# Side-chain swaps in a minibinder against a PemK/MazF family toxin

Target sequence: MVNEVAFCAGDVVEFDFSPSVGHEPLGRRPGLVVSSFDFNAATSMALICPITTRDNGFPLHLELPELDGCHGWVVLEQLRCFDLAARNARIVASLDPTGEFMTNVLSVVRSFF

Starting binder sequence: MTREEFRKIAREALEKGNPKDPRFKKLMQEASDGMSESMQKYLKSGGKDPEDREAYRQAGRNMLDLMEILAEFLRKR

The target is a PemK/MazF family toxin from a type II toxin-antitoxin system of Atopobiaceae. The 77-residue binder meets it with a loop and two helices. The loop lies against target residues Ala41 to Ser44. Helix 2 crosses target Met45 and the largely polar stretch from Glu77 to Asp83, while helix 3 faces the target's Phe39, Phe112 and Phe113.

All structures and binding outcomes here are computed predictions, not measurements. Each variant is built on the current lead, the best design so far, and compared with it. The starting design is the first lead.

## 1. What does K20M/Q40S do?

Prediction: The variant scores far below the current lead. In the binder's loop, Lys20 hydrogen bonds to the backbone of target Ala41 and rests against Ala42, Thr43 and Ser44. Binder Gln40, in helix 2, touches target Gln78. Methionine cannot donate that hydrogen bond, and serine has less reach than glutamine. Either loss could matter, but the variant cannot be placed reliably on the target.

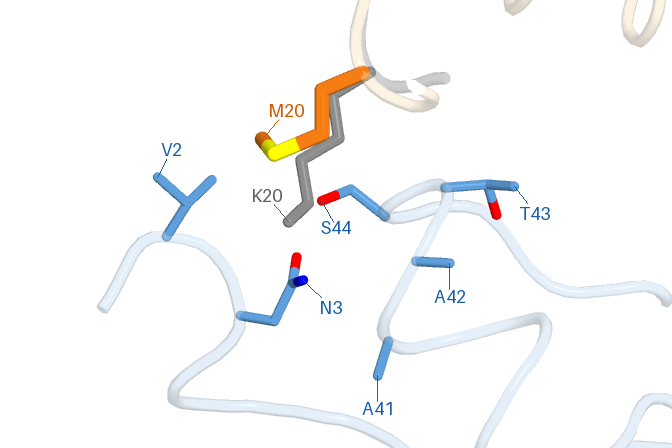
K20M beside target Ala41 to Ser44, with the old side chain in gray, the new one in orange and target residues in blue. These views use one predicted model apiece and draw its polar contacts as dashes; a bond that most other predictions lack is treated as absent in the text.

## 2. How does S32H/M35N/S36M/M39Y fare?

Prediction: Predicted binding is greatly reduced, and no dependable complex emerges. In the lead's helix 2, Ser32 and Ser36 sit against target Arg80, while Met35 and Met39 meet target Phe112. Enlarging both serines may crowd a close approach, and polar asparagine seems a poor partner for an aromatic ring.

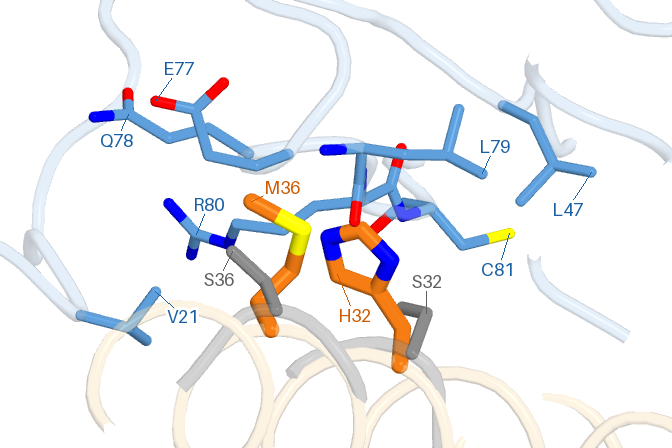
S32H/S36M laid onto the earlier design's pose, near target Glu77 to Cys81.

## 3. What follows from D33N/L74R?

Prediction: Predicted affinity decreases. In helix 2, Asn33 replaces the salt bridge from Asp33 to target Arg80 with a hydrogen bond and still touches target Val21. In helix 3, Arg74 only grazes target Asp38 and Ala42, much as leucine grazed Ala42. These modest changes do not clearly explain the drop.

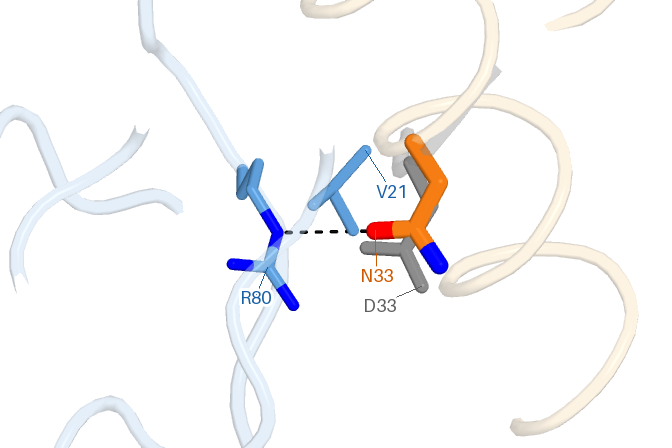
D33N with target Val21 and Arg80.

## 4. How does P19A/E37L/M63L/L70I compare?

Prediction: These swaps are expected to hurt. The binder's loop still touches target Thr43 through Ala19, which also reaches Ala42, and position 37 of helix 2 stays peripheral. In helix 3, Leu63 retains target Phe113, and Ile70 retains target Phe39 and Thr43. With the partners largely preserved, the contacts offer no clear cause.

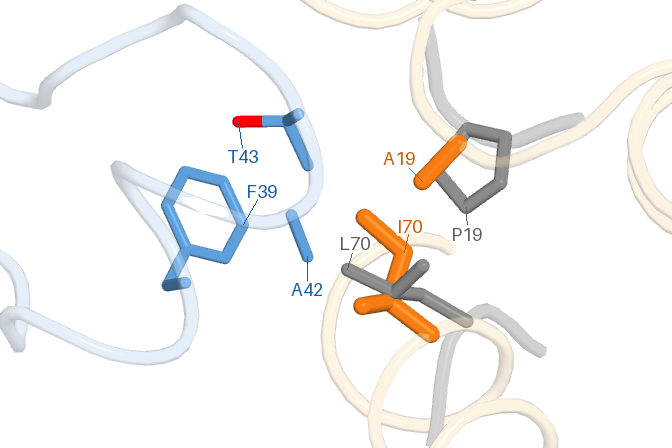
L70I/P19A near target Phe39, Ala42 and Thr43.

## 5. What is the effect of K25M/M39E?

Prediction: Predicted affinity decreases sharply, and the binder shifts. In helix 2, Lys25 forms a salt bridge with target Asp83 and touches Ser44 and Met45, whereas Met25 meets only target Thr43. Binder Met39 lies against target Glu77 and Phe112, but Glu39 instead touches target Gln78 and pairs with Arg80. A carboxylate plausibly fits badly between another acid and an aromatic ring, though neither swap is tested alone.

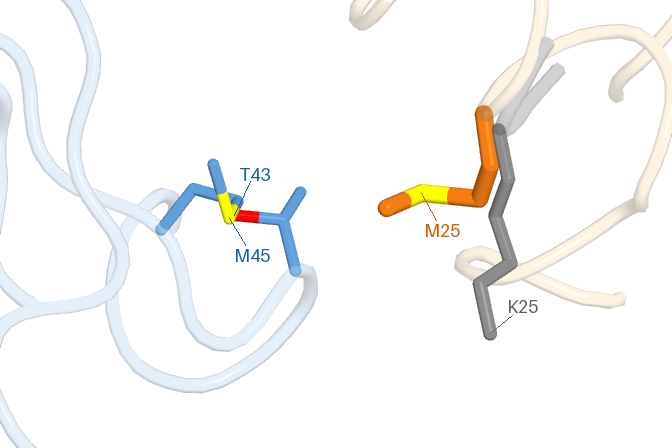
K25M near target Thr43 and Met45, with the old binder laid onto the new pose.

## 6. What happens with M28L/Q29V?

Prediction: Predicted binding is improved, and both swaps enter the current lead. In helix 2, Leu28 keeps methionine's contacts with target Phe39 and Cys81 and adds Thr43 and Met45. Binder Val29, like the glutamine before it, only brushes target Met45 and Cys81. Branched leucine may fill this mostly nonpolar patch more snugly, but the gain belongs to the pair.

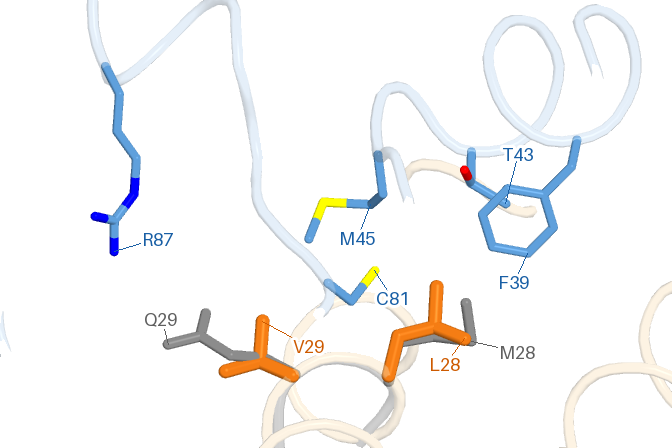
M28L/Q29V with target Phe39, Thr43, Met45 and Cys81.

## 7. Where does P19Q/L28F/E37D/Y56S rank?

Prediction: It scores below the current lead. Binder Phe28 keeps target Phe39 and Met45 but loses Thr43 and Cys81, suggesting that a rigid ring fits less well than leucine. In helix 3, Ser56 gives up tyrosine's hold on target Phe112. Binder Asp37 leaves target Val21, and loop position 19 moves from target Thr43 to Ala42 as neighbouring binder Lys20 loses its backbone hydrogen bonds.

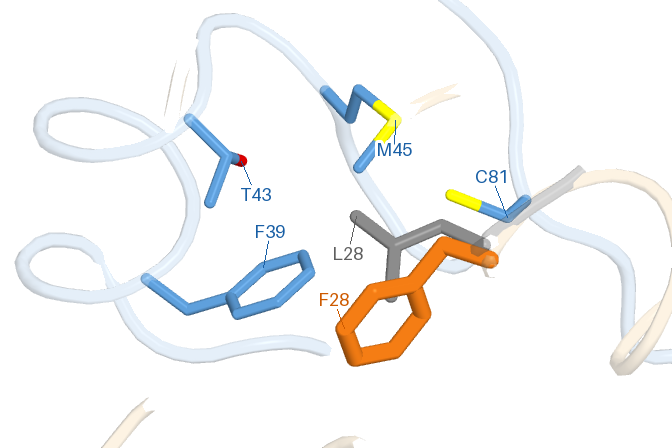
L28F among target Phe39, Thr43, Met45 and Cys81.

## 8. What does M35L/S36D/M39F/Q40E change?

Prediction: A large decrease in affinity is predicted. In the lead's helix 2, Ser36 and Gln40 both hydrogen bond to target Glu24 and touch Gln78. Binder Asp36 retains only target Arg80, and Glu40 finds no lasting partner. Two new acids near target Glu24 and Glu77 may be repelled. Nonpolar contacts survive: binder Leu35 still meets target Phe113, and the binder's Phe39 even adds target Leu60.

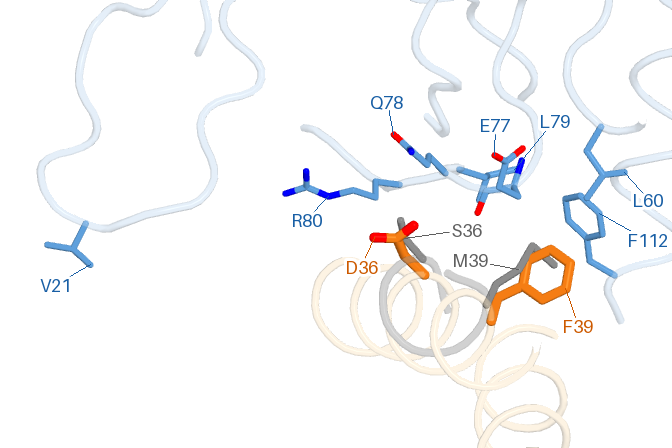
S36D/M39F near target Leu60, Glu77, Arg80 and Phe112.

## 9. How does K25E/L28F/D33E/S36A perform?

Prediction: This set is expected to hurt severely, leaving the binding position uncertain. All four swaps lie in helix 2. Glu25 puts an acid where lysine paired with target Asp83, Phe28 adds bulk, and Glu33 lengthens the partner of target Arg80. Binder Ala36 lacks the hydroxyl that bonded to target Glu24. Repulsion and poorer fit are both plausible causes.

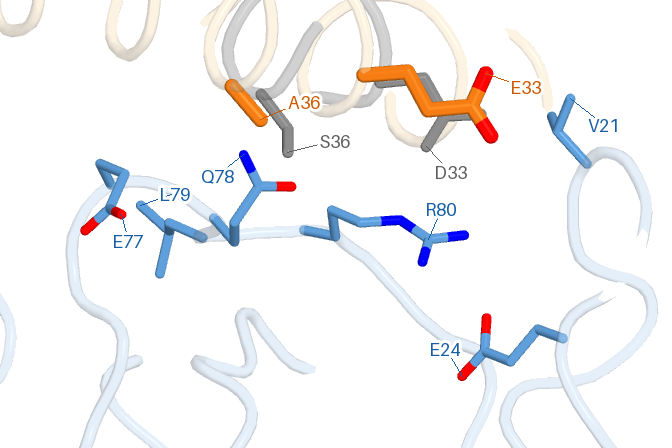
S36A/D33E with target Val21, Glu24, Gln78 and Arg80.

## 10. What comes of E37A/M39A/L64F/L70M?

Prediction: Predicted binding is reduced. Binder Ala39 loses target Phe112 and scarcely reaches Glu77, and the unchanged binder Tyr56 also parts from Phe112. The other swaps preserve their target partners: Val21 for Ala37, Phe113 for Phe64, and Phe39 and Thr43 for Met70. Uncovering target Phe112 is therefore a likely contributor.

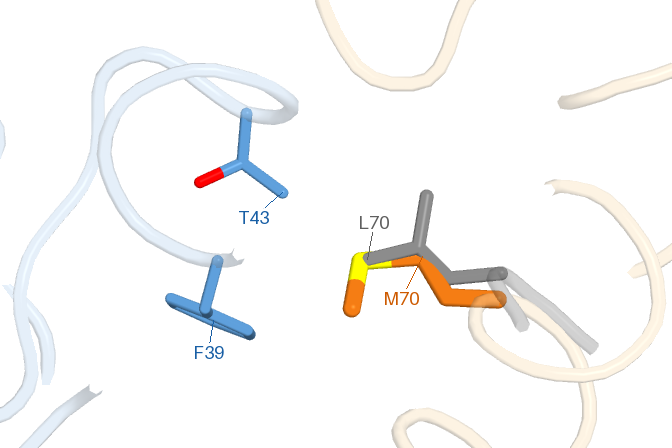
L70M against target Phe39 and Thr43.

## 11. How does P19Y/F24W/D33H/Q40S score?

Prediction: It falls far below the current lead, with no trustworthy bound arrangement. Large rings replace binder Pro19 and Phe24, both near target Thr43, and might crowd that edge. Histidine replaces the acid facing target Arg80. Binder Ser40 is probably too short for glutamine's hydrogen bonds to target His23 and Glu24. These effects cannot be separated.

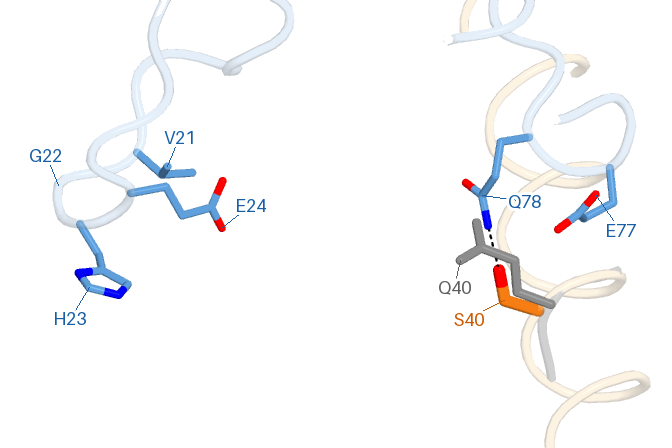
Q40S near target His23, Glu24 and Gln78.

## 12. What does P19F/K20V/L70I/L74F do?

Prediction: Predicted affinity decreases steeply. Binder Val20 cannot make lysine's hydrogen bonds to the backbone of target Ala41 and Ala42, and only skims Ser44. Binder Ile70 loses target Thr43. The new rings do find partners, with Phe19 on target Ala42 and Thr43 and Phe74 on target Asp38, Phe39 and Ala42. Added nonpolar contact apparently fails to offset the losses.

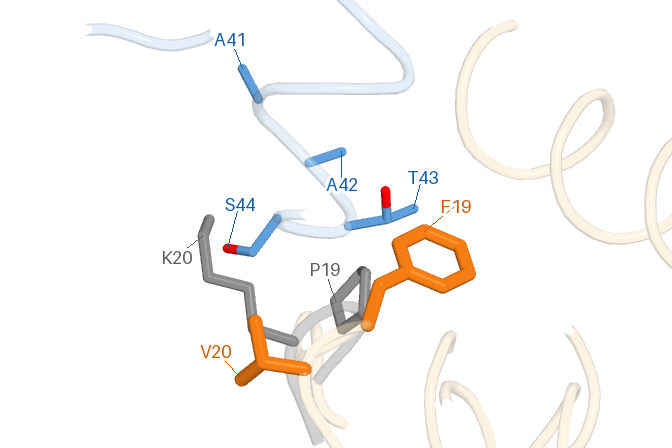
K20V/P19F along target Ala41 to Ser44.

## 13. How does D33A/M39L/Y56F/M67L fare?

Prediction: Predicted affinity increases, and all four swaps pass into the current lead. Binder Ala33 gives up the salt bridge to target Arg80, which pairs with binder Glu37 in this design. Leu39 keeps target Glu77 and Phe112. In helix 3, Phe56 stays against target Phe112 without tyrosine's hydrogen bond, and Leu67 settles onto target Phe39, which methionine hardly reached. Better nonpolar fit may outweigh the lost polar bonds, though no single swap can be credited.

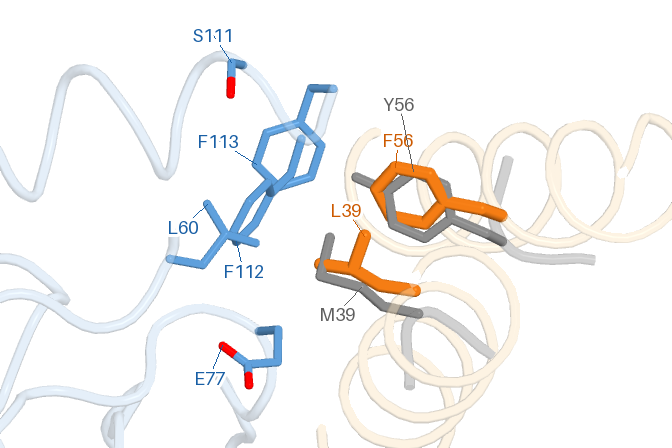
M39L/Y56F around target Glu77, Phe112 and Phe113.

## 14. What follows from E37D/L39K/G60S/L64R?

Prediction: Predicted binding is much reduced. Binder Lys39 still contacts target Glu77 and Phe112, while Arg64 in helix 3 presses against target Phe113, which leucine only skirted. Shielding these charges from water beside aromatic rings may be costly, despite a new hydrogen bond from binder Ser60 to the target's Phe112 backbone. Binder Asp37 also drops the salt bridge to target Arg80.

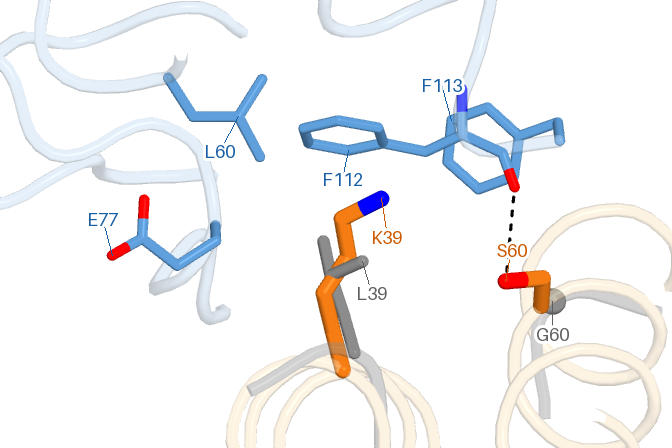
L39K/G60S with target Leu60, Glu77, Phe112 and Phe113.

## 15. What is the effect of K25Q/D49S?

Prediction: Predicted binding is essentially unchanged, so the current lead stays. Binder Gln25 loses the salt bridge to target Asp83, keeps Met45 and hydrogen bonds to the backbone of Thr43. One polar contact may substitute for another. Binder position 49, in a loop, has no consistent target contact before or after.

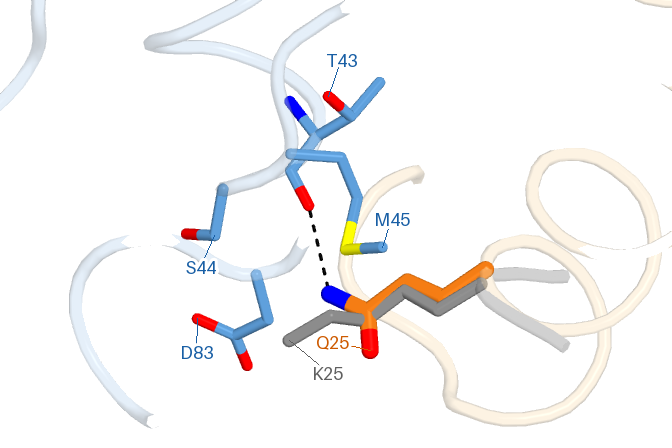
K25Q beside target Thr43, Ser44, Met45 and Asp83.

## 16. How does K20G/S32I/M35I/L67M compare?

Prediction: The combination is expected to hurt greatly. Binder Gly20 has no side chain to bond with target Ala41. Ile32 adds contacts with target Leu47 and Leu79 but forfeits serine's hydrogen bond to the backbone of Cys81. Binder Ile35 adds target Phe112, and Met67 retains target Phe39. The lost bonds to the target backbone may matter more than the extra packing.

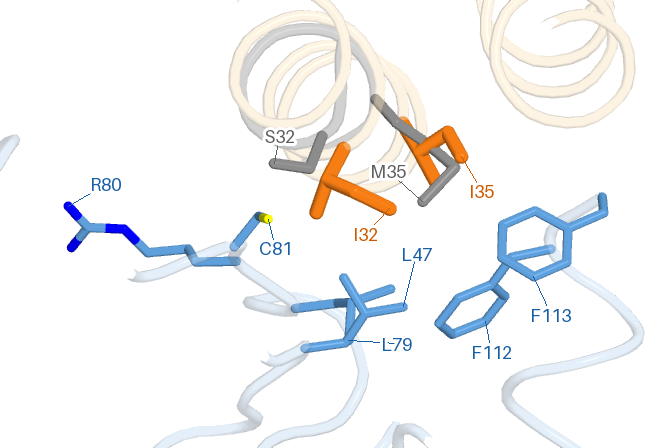
S32I/M35I near target Leu47, Leu79, Cys81, Phe112 and Phe113.

## 17. What happens with K25Q/E37D?

Prediction: The variant scores about level with the current lead and is not carried forward. Binder Gln25 again trades target Asp83 for the backbone of Thr43, while the shorter Asp37 no longer pairs with target Arg80. Both salt bridges thus appear dispensable in this design.

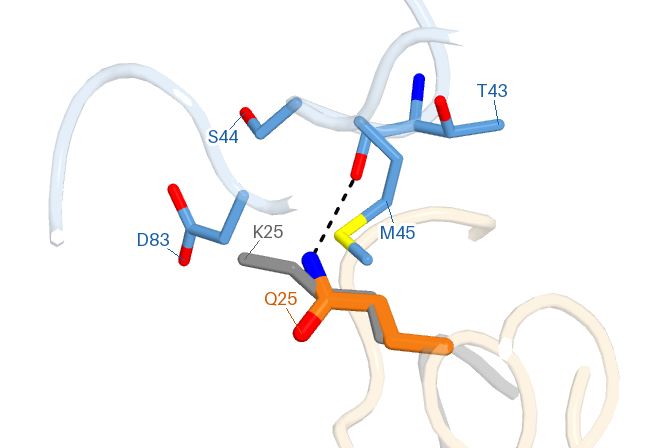
K25Q with target Thr43, Met45 and Asp83.

## 18. Where does P19V/K20N/F24Y/A33T rank?

Prediction: It scores far below the current lead. Binder Asn20 hydrogen bonds to target Asn3 and Ser44, but loses lysine's bond to Ala41 and its packing along Ala42 to Ser44. Polarity without lysine's reach may be insufficient. Meanwhile, binder Val19 loses target Thr43, Tyr24 makes no lasting contact, and Thr33 leans on target Arg80.

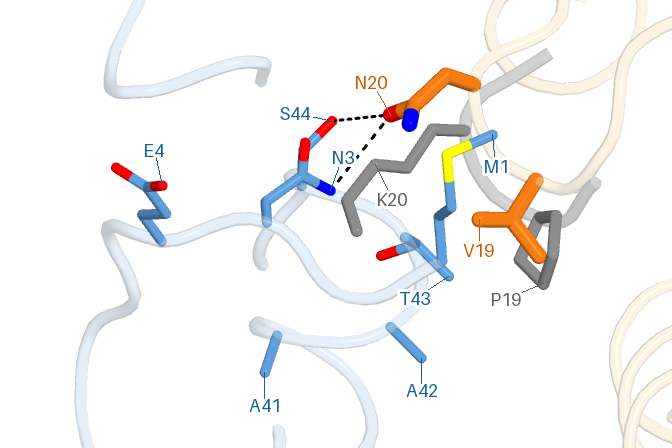
K20N/P19V near target Asn3 and Ala41 to Ser44.

## 19. What does K20Y/L28K/G60S/L74R change?

Prediction: Predicted affinity decreases drastically, and the complex cannot be modelled with confidence. Binder Tyr20 removes the lysine bonded to target Ala41, while Lys28 puts a charge where leucine nestles among target Phe39, Met45 and Cys81. Both are plausible causes. The helix 3 swaps, Ser60 near target Phe113 and Arg74 near target Ala42, may also contribute.

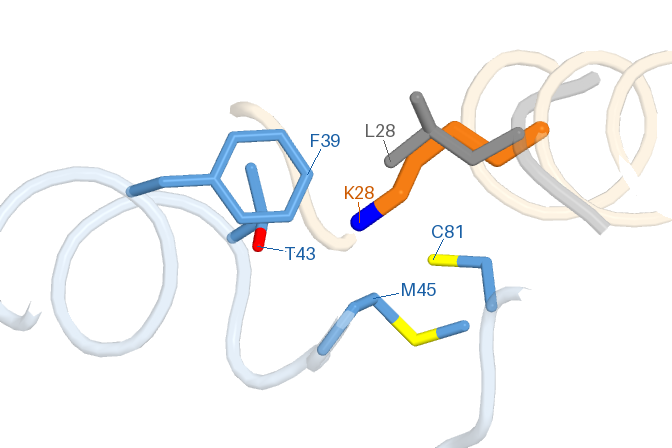
L28K laid onto the earlier design's pose, among target Phe39, Thr43, Met45 and Cys81.

## The resulting design

Variant 13 is the best overall, carrying M28L/Q29V/D33A/M39L/Y56F/M67L. It scores far above the starting design, and its interface is predicted with confidence.

Final binder sequence: MTREEFRKIAREALEKGNPKDPRFKKLLVEASAGMSESLQKYLKSGGKDPEDREAFRQAGRNMLDLLEILAEFLRKR

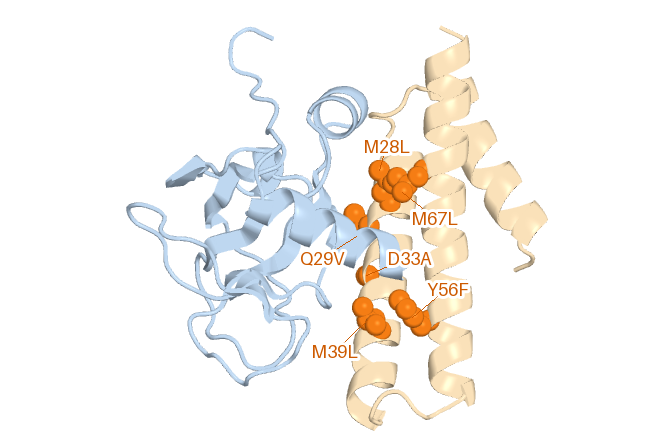
The whole final complex, with the target in pale blue, the binder in pale orange and side chains that differ from the start as orange spheres.

## What this target wants from a binder

The predictions favor well-fitted nonpolar side chains over the target's phenylalanines. Binder Leu28, Leu67 and Leu70 cover target Phe39, binder Leu39 and Phe56 cover target Phe112, and binder Met35 and Met63 cover target Phe113. Leucine appears well suited to binder positions 28 and 39, and the ring at 56 seems to need no hydroxyl.

They also favor keeping hydrogen bonds to the target backbone, from binder Lys20 to Ala41, binder Ser32 to Cys81 and binder Ser36 to Glu77, with binder Gln40 alongside target Gln78. Every variant replacing one of these four scores far lower, although always with other swaps present. The salt bridges from binder positions 25, 33 and 37 look more negotiable.

The predictions disfavor charges at binder positions 28, 39 and 64, aromatic rings at 28 and 39, very small side chains at 39 and 56, and added bulk or acidity at the two serines. These lessons are inferred from combined swaps, but they point the same way: refine the nonpolar fit while preserving the loop lysine and the small polar residues of helix 2.